# A nanobody against a GIN domain adhesin head

The target is a putative auto-transporter adhesin head GIN domain-containing protein from Sphingomonadaceae, possibly just one domain of it. The site lies across several strands and neighbouring loops, mixing acidic side chains with small polar and nonpolar ones. All structures and binding effects here are inferred by computation, not observed in experiments.

Target sequence: MRSLLIALSALPLIACNGDATVGSKSGTVIEAQGSGNARTYSARDFARIELRGADDIEVSTGGDFSVRAEGDAEILDKLEIRIDGDRLIVGRKDRSGWNWGSDDDGDVRILVSMPAIRSGTLAGSGDLTINRTQGDFDGELAGSGDMTVGILQGGRGAFSLAGSGTIAASGQIDRIDLSIAGSGNFDAPGLNAGAADINIAGSGDVRALVNGDASVSILGSGDVDLGANARCKVSKMGSGEVRCGNVS

Starting nanobody: EVQLVESGGGLVQPGGSLRLSCAASGFVSNIKLMGWFRQAPGQEREFVALILKKSGNKDYSDSAKGRFTISRDNAKNTVYLQMNSLKPEDTGVYFCAAFLPRRRYDPGGPYYYWGQGTQVTVSS

Predicted complex (target, then binder):
């Protein structure tokens, strides 16, 4: 049997999920308004943020809807902001005439205000920063970027991390549901939760404070520290360590 | 690394005011947000206020809204908390915090930086 099925070197295809975006572009493009070093986007009624690529987003909850970007006009012209249902999708336009030599590393600030956020999705190497959530929150990170949530407040925090990026948070919630595939970290030593279900495949690390029951499953060498009040049930294969107040 | 130094705490009567300061130094360019937390004896640290680095947008706990104001002076890398109409239940140690992605500037350093705290006591 040939390794042609291994020519699922379509795995480079998966790594080039940028190609998949051609077939997955959905929703309505929101036209930029303004010129020079500032743009505004008339987007509203979203509850979910999706960041694709290497740009950064700062999200402020608790206020009215606002979407704006500031920075180098050449970079701003490359931004594409779409709305699909209740999801705001931030990325860059499909390139034609790819320009490697420009190295457009100029700063771009993408600033989003919204009343409340239900999910943040980060696909790539950019950073997604959120000041505060209320109630259930879903965080999804695929790649090497960082997701920061200043304050998680109430409800269930559900997190999925694939790659080498970091999800960081603090606050108080009822439970953590967390899956890590790879070497990325869930770094939340200031997050208190009433319960947790944690699954790690790889070498990623988890820190949080759990004041109740936790289920921890590790395949690999990742470490988990849930603090002195956690009552943990641990299933591990590999050299990872689990620190809890009570382990069974 | 980032160092945070708080000042401005003290003893004050109910209804009084205090202004806390937090000076940040070191690798401050990668800070994503800063905030104030407080801790009464025997209690967990409690969110008070935060400010987003890029927009300057501010957020407050319910107990702080209307009485406290967070602000910043970017030239001095300093964040302030103006506390008005202080109540005995505001008594505690107030900590400044800075939130940074760990791997971007110091892979061995902490993800959250805290100051040492400044005591605020509200009593007659």
């Amino acid at each position: 049997m040939r390794s042609l099925l291994i020519a699922l070197s379509a795995l480079p295809l998966i790594a080039c999920n940028g190609d998949a975006t051609v077939g997955s572009k959905s929703g309505t493009v929101i036209e930029a308004q303004g010129s020079g070093n500032a743009r505004t986007y008339s987007a509203r009624d979203f509850a979910r943020i999706e960041l694709r690529g290497a740009d950064d987003i700062e999200v402020s909850t608790g206020g009215d809807f606002s979407v704006r970007a500031e920075g180098d006009a050449e970079i701003l012209d490359k931004l594409e902001i779409r709305i699909d249902g209740d999801r705001l999708i931030v990325g860059r336009k499909d390139r034609s005439g790819w320009n490697w030599g420009s190295d457009d590393d100029g700063d771009v600030r993408i600033l989003v205000s919204m009343p409340a956020i239900r999910s943040g999705t980060l696909a790539g190497s950019g950073d997604l920063t959120i000041n505060r959530t209320q109630g259930d929150f879903d965080g999804e990170l695929a790649g090497s970027g960082d997701m920061t949530v200043g304050i998680l407040q109430g409800g269930r925090g559900a997190f999925s991390l694939a790659g080498s990026g970091t999800i960081a948070a603090s606050g108080q919630i009822d439970r953590i549901d967390l899956s890590i595939a790879g070497s990325g970290n869930f770094d939340a030593p200031g997050l208190n939760a009433g319960a947790a279900d944690i699954n790690i495949a790889g070498s990623g690390d988890v820190r949080a404070l759990v004041n109740g029951d936790a289920s921890v499953s590790i395949l690999g060498s990742g470490d988990v520290d849930l603090g002195a009040n956690a009552r943990c049930k641990v299933s591990k294969m590999g050299s990872g360590e689990v620190r809890c107040g009570n382990v069974s | 690394e980032v160092q945070l130094v708080e000042s401005g705490g003290g003893l004050v009567q109910p209804g009084g005011s205090l202004r806390l300061s937090c000076a940040a130094s070191g690798f401050v360019s990668n800070i994503k947000l800063m905030g104030w937390f407080r801790q009464a004896p025997g209690q967990e640290r409690e969110f008070v206020a935060l400010i987003l680095k890029k927009s300057g947008n501010k957020d407050y706990s319910d107990s702080a809204k209307g009485r406290f104001t967070i602000s910043r002076d970017n030239a001095k890398n300093t964040v302030y908390l103006q506390m008005n109409s202080l109540k005995p239940e505001d008594t505690g140690v107030y900590f400044c915090a800075a939130f940074l992605p760990r791997r971007r500037y110091d892979p061995g350093g902490p993800y959250y930086y805290w100051g040492q705290g400044t005591q605020v006591t509200v009593s007659s």

Numbering runs sequentially along each chain, not by an antibody scheme. The binder's recognition loops are CDR1, CDR2 and CDR3. Every mutation is in the binder, and each variant is compared with the parent sequence, the best design so far.

## CDR2 and CDR3 along the target's strands

If N to D at position 57, R to M at 103 and R to T at 104 are made, binding is predicted to be far poorer. In the parent sequence, N57 hydrogen-bonds to target S60 and R103 to the backbone of target S144, while R104 has no stable partner. The variant cannot be placed reliably. Its more negative charge may suit this acidic site badly.

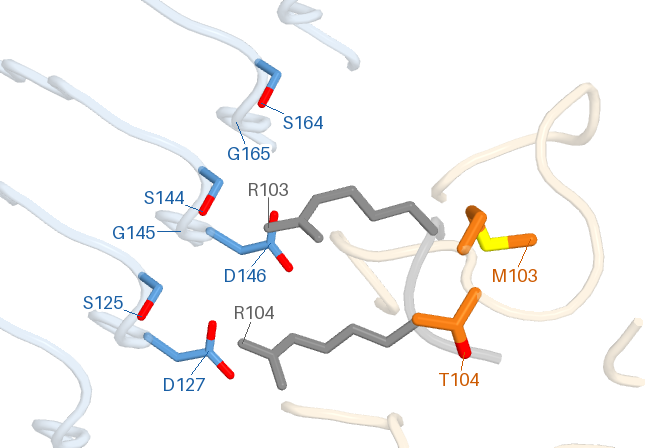
R to M at 103 and R to T at 104 near target S144 and D146, with old side chains gray, new ones orange and target residues blue. These views use one predicted model apiece and draw its polar contacts as dashes; some don't hold up in repeat predictions, and the text doesn't count them.

Introducing S to K at position 55, F to S at 99 and Y to F at 111 is expected to lower binding sharply. Binder S55 hydrogen-bonds to target E58 through both backbone and side chain, F99 grazes target G150, and Y111 rests on target A168 and D187. No dependable binding geometry emerges to show which change matters.

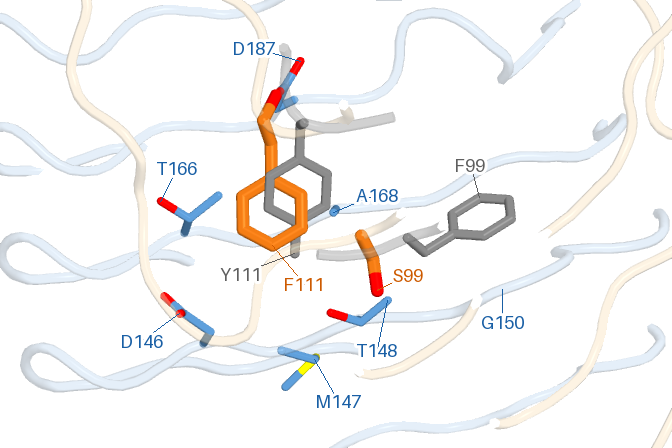
Y to F at 111 and F to S at 99, near target G150, A168 and D187.

If the binder is edited by L to F at position 50, S to Y at 55, F to H at 99 and P to M at 101, it is predicted to bind much less strongly. Beforehand, L50 lies against target N131 and P101 against target D146. Larger side chains at 50, 55 and 101 might crowd the interface, but the variant's placement is too uncertain to tell.

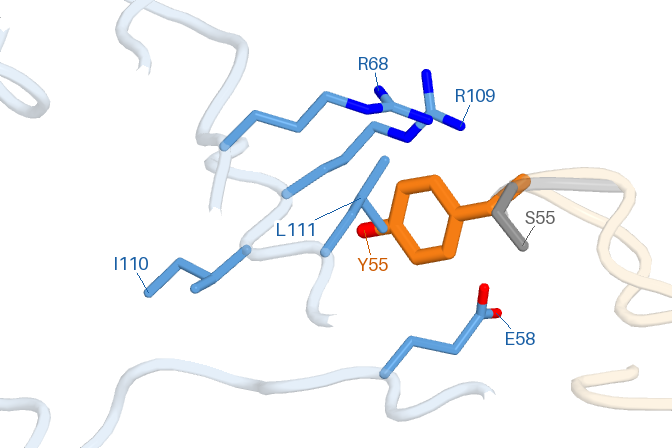
S to Y at 55, laid onto the parent's pose, near target E58, R109 and L111.

In a word, the prediction for K to I at position 54 with R to K at 103 is better, and by a wide margin. Position 54 gives up a salt bridge to target D56 and a backbone hydrogen bond to target R109. It keeps its backbone bond to target E58 and now nestles against target E58, R109 and L111. Long charged side chains have hydrocarbon stems, so these plausibly join the leucine in offering isoleucine a nonpolar surface. Binder K103 trades the bond to target S144 for a salt bridge with target D146 and a backbone bond to target N185. Either mutation could drive the gain, and both are carried forward.

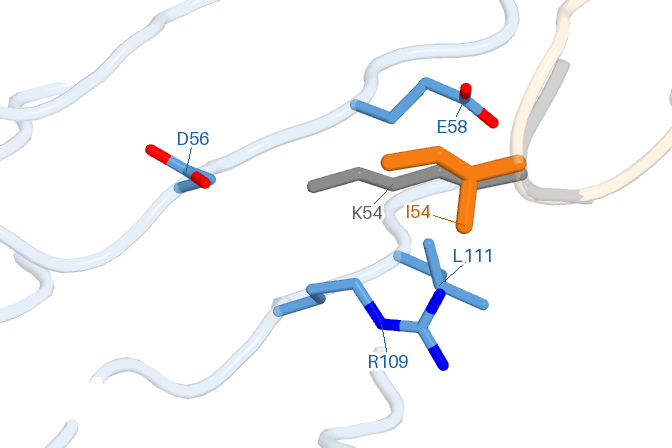
K to I at 54, among target D56, E58, R109 and L111.

Under S to N at position 55, F to T at 99 and L to K at 100, the modelled interface becomes far weaker. The parent's S55 bonds to target E58, F99 sits on target G150, and L100 only brushes the surface. Losing the serine or the aromatic ring may matter, but the new contacts cannot be assigned with confidence.

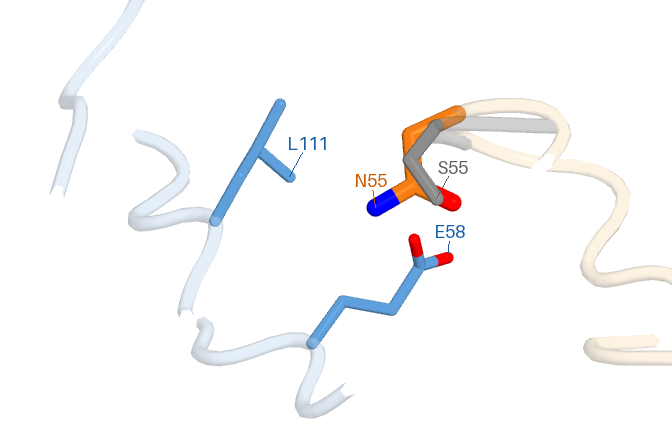
S to N at 55, laid onto the parent's pose, beside target E58 and L111.

## CDR1 and CDR3, from target D127 to P189

The variant with S to T at position 55, R to D at 104, Y to R at 111 and Y to F at 112 loses much predicted affinity. The binder shifts: T55 keeps the bonds to target E58, position 111 moves from target P189 and R207 to T166, A168 and D187, and F112 meets target S170 and P189. Binder D104 finds no lasting partner. These contacts do not explain the loss.

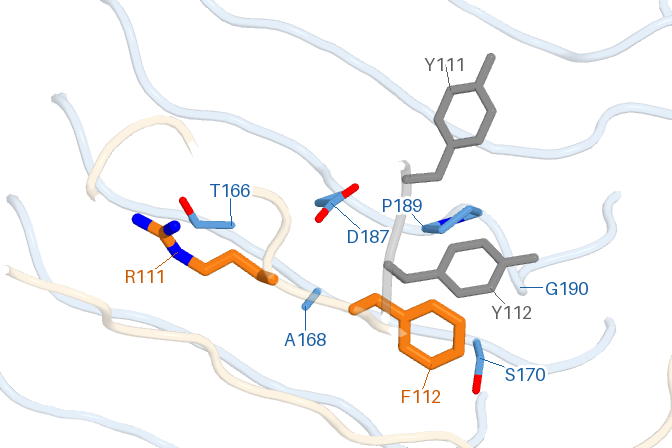
Y to R at 111 and Y to F at 112 near target D187 and P189, with the old binder laid onto the new pose.

If K to T at position 32, K to Y at 53 and K to N at 103 are made, computed binding is far poorer. The pose moves, and the salt bridges from K32 to target D127 and from K103 to target D146 disappear. Position 53 stays marginal, so lost charge pairing is the likeliest cause.

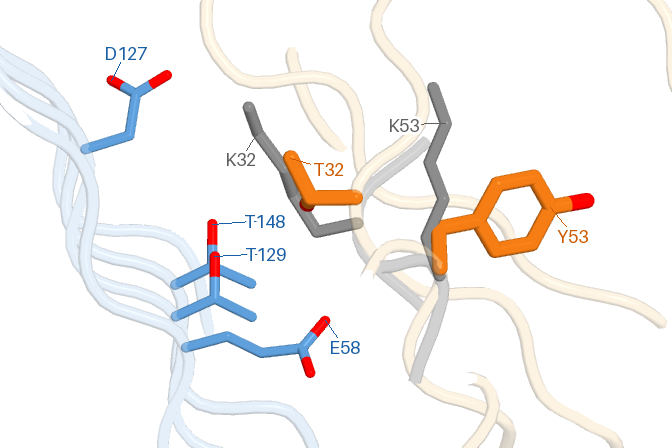
K to T at 32 and K to Y at 53, near target E58, D127 and T129.

Introducing F to L at position 99 and Y to F at 112 greatly lowers predicted binding. Binder L99 still reaches target G150 and adds T148, while binder F112 keeps target P189 but leaves G190. Elsewhere, I54 loses touch with target L111. Such modest changes do not clearly account for the drop.

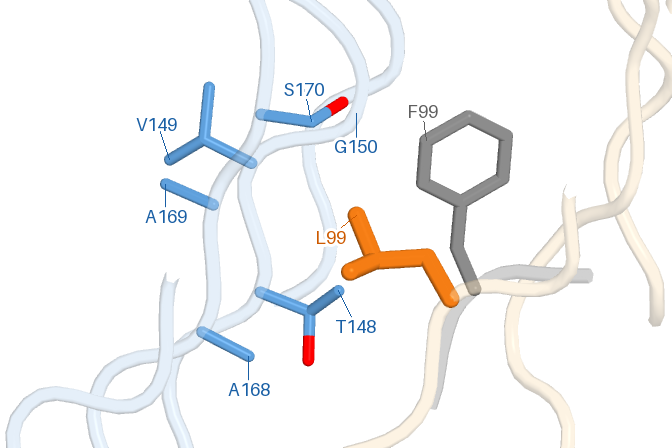
F to L at 99, near target T148, G150 and A168.

With K to R at position 32, F to L at 99, P to S at 101 and Y to A at 111, the binder is expected to bind about as strongly. In a shifted pose, R32 retains the salt bridge to target D127, and L99 lies on target T148. Binder S101 replaces proline's packing with hydrogen bonds to target D127 and D146, and A111 makes a backbone bond to target D187. Packing lost elsewhere may offset these bonds. The parent sequence stays unchanged.

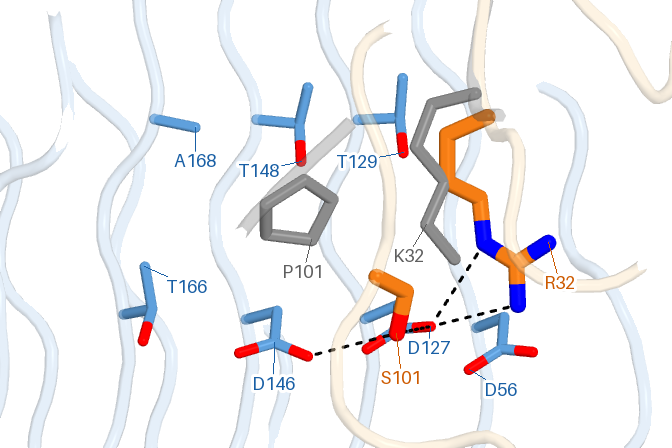
K to R at 32 and P to S at 101, near target D56, D127 and D146.

For K to R at position 32, P to S at 101, Y to L at 111 and Y to F at 112, the one-word prediction is better. The binder again repositions, with R32 paired to target D127 and S101 hydrogen-bonded to it, something proline's side chain cannot do. Binder L111 moves onto target T166, F112 stays on target P189, and both form backbone bonds to target D187. All four mutations enter the parent sequence, with none isolated as the cause. F112 also appears in two much poorer variants, so context probably matters.

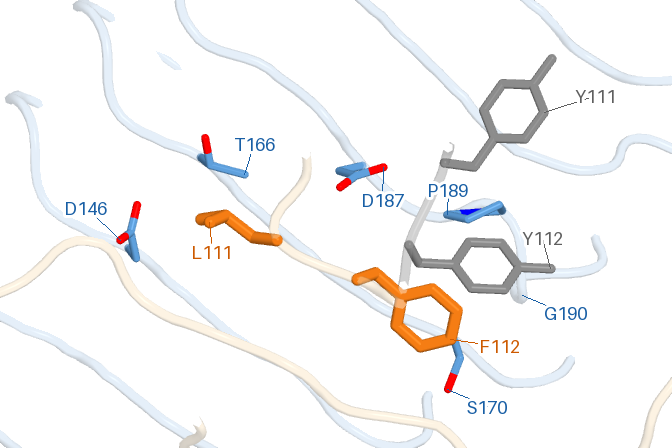
Y to F at 112 and Y to L at 111 near target T166, D187 and P189, with the old binder laid onto the new pose.

## Around target T129 and T148, and out to the flanks

Under S to T at position 55, L to D at 100, R to S at 104 and L to I at 111, the computed interface becomes far weaker. Binder T55 and I111 preserve the earlier hydrogen bonds and add packing. However, position 104 loses a salt bridge to target D107, and D100, which only skims target T148, brings an unpaired negative charge. Electrostatics is a plausible explanation.

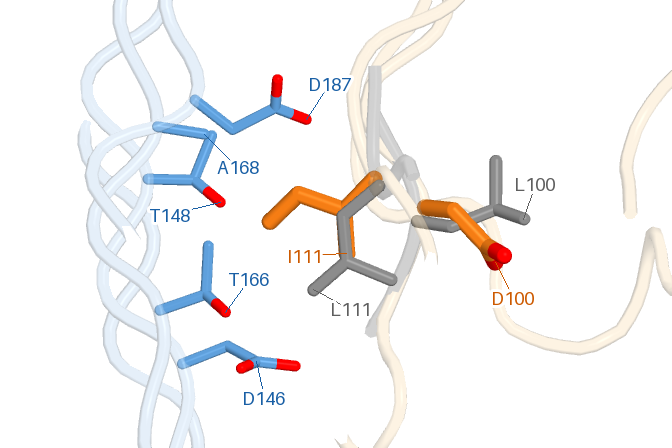
L to I at 111 and L to D at 100, near target D146, T148 and T166.

The variant with L to I at position 33, K to M at 53 and L to I at 100 is predicted to gain affinity. Where L33 only grazes the surface, I33 settles against target T129, perhaps because isoleucine branches closer to the backbone. Position 53 still hardly reaches target E58, and position 100 loses its faint contact with target T148. Position 33 offers the clearest explanation but is not tested alone. All three mutations are kept.

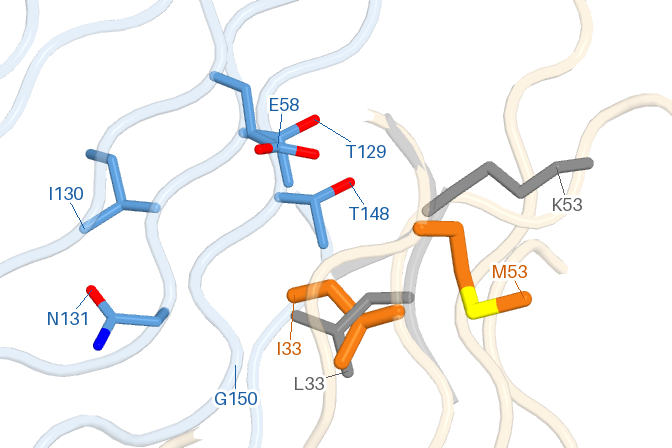
L to I at 33 and K to M at 53, near target E58, T129 and N131.

If N to T at position 57, F to W at 99, R to E at 102 and F to K at 112 are made, binding is expected to be far poorer. Binder T57 loosens from target S60, and W99 exchanges target A168 and A169 for S170. Reversing the charge at 102 removes a salt bridge to target D146 and hydrogen bonds to target D146 and T166. Binder K112 loses phenylalanine's hold on target S170, D187 and P189. The changes at 102 and 112 look the most damaging.

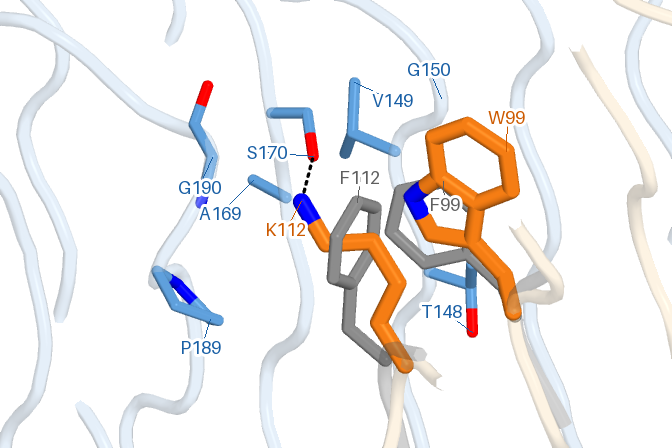
F to W at 99 and F to K at 112, near target G150, S170 and P189.

Introducing I to Q at position 33, I to N at 54, S to H at 55 and S to Y at 101 steeply lowers modelled binding. Binder Q33 adds a hydrogen bond to the backbone of target I130. Although N54 still hydrogen-bonds to target E58, it loses the backbone bond and its packing against target E58 and L111. Binder H55 and Y101 replace the serines' side-chain bonds to target E58 and D127 with packing alone, which probably suits those carboxylates less well.

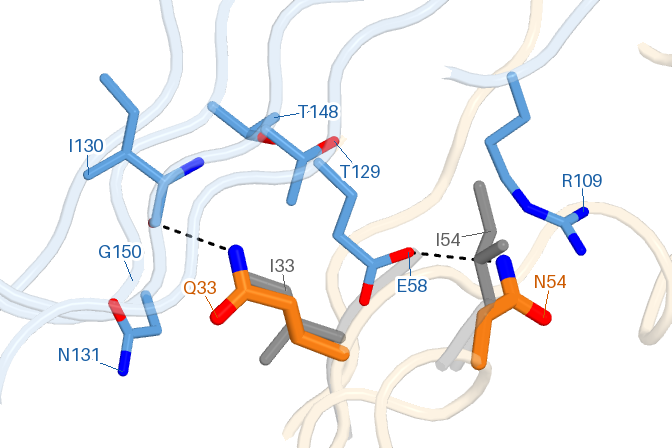
I to Q at 33 and I to N at 54, near target E58, R109, T129 and I130.

## The whole interface

The best design, predicted to bind far better than the start, carries the new residues R32, I33, M53, I54, I100, S101, K103, L111 and F112.

Final sequence: EVQLVESGGGLVQPGGSLRLSCAASGFVSNIRIMGWFRQAPGQEREFVALILMISGNKDYSDSAKGRFTISRDNAKNTVYLQMNSLKPEDTGVYFCAAFISRKRYDPGGPLFYWGQGTQVTVSS

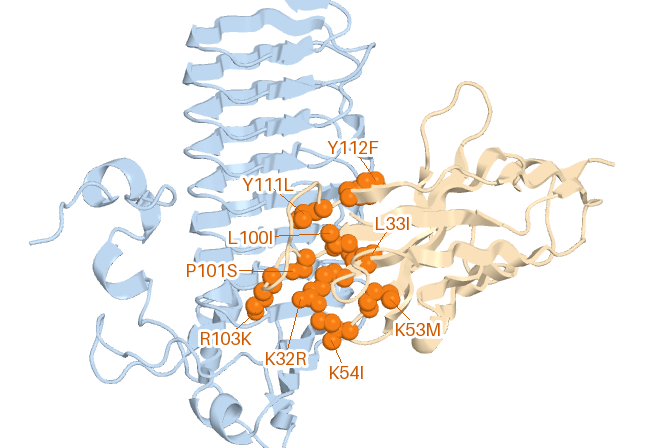
The final complex, with the target pale blue, the binder pale orange and side chains that differ from the start as orange spheres.

The predictions favor positive charges and hydrogen-bond donors facing the target's aspartates. In the final model, binder R32 pairs with target D56 and D127, R102 with target D146, and K103 with target D56 and D107, while S101 bonds to target D127.

They also favor branched nonpolar residues at binder positions 33 and 54, against target T129 and L111 respectively, and serine at 55 beside target E58. In CDR3, the preferred combination lays F99 over target T148, G150, A168 and A169. Binder L111 and F112 cover target T166 and P189 and make backbone bonds to target D187.

The predictions argue against removing the paired positive charges, adding acids to CDR3, or replacing S55. F99 is also best retained, since its replacement at most ties with the parent sequence. Because mutations always come in groups here, these preferences describe combinations more securely than single residues.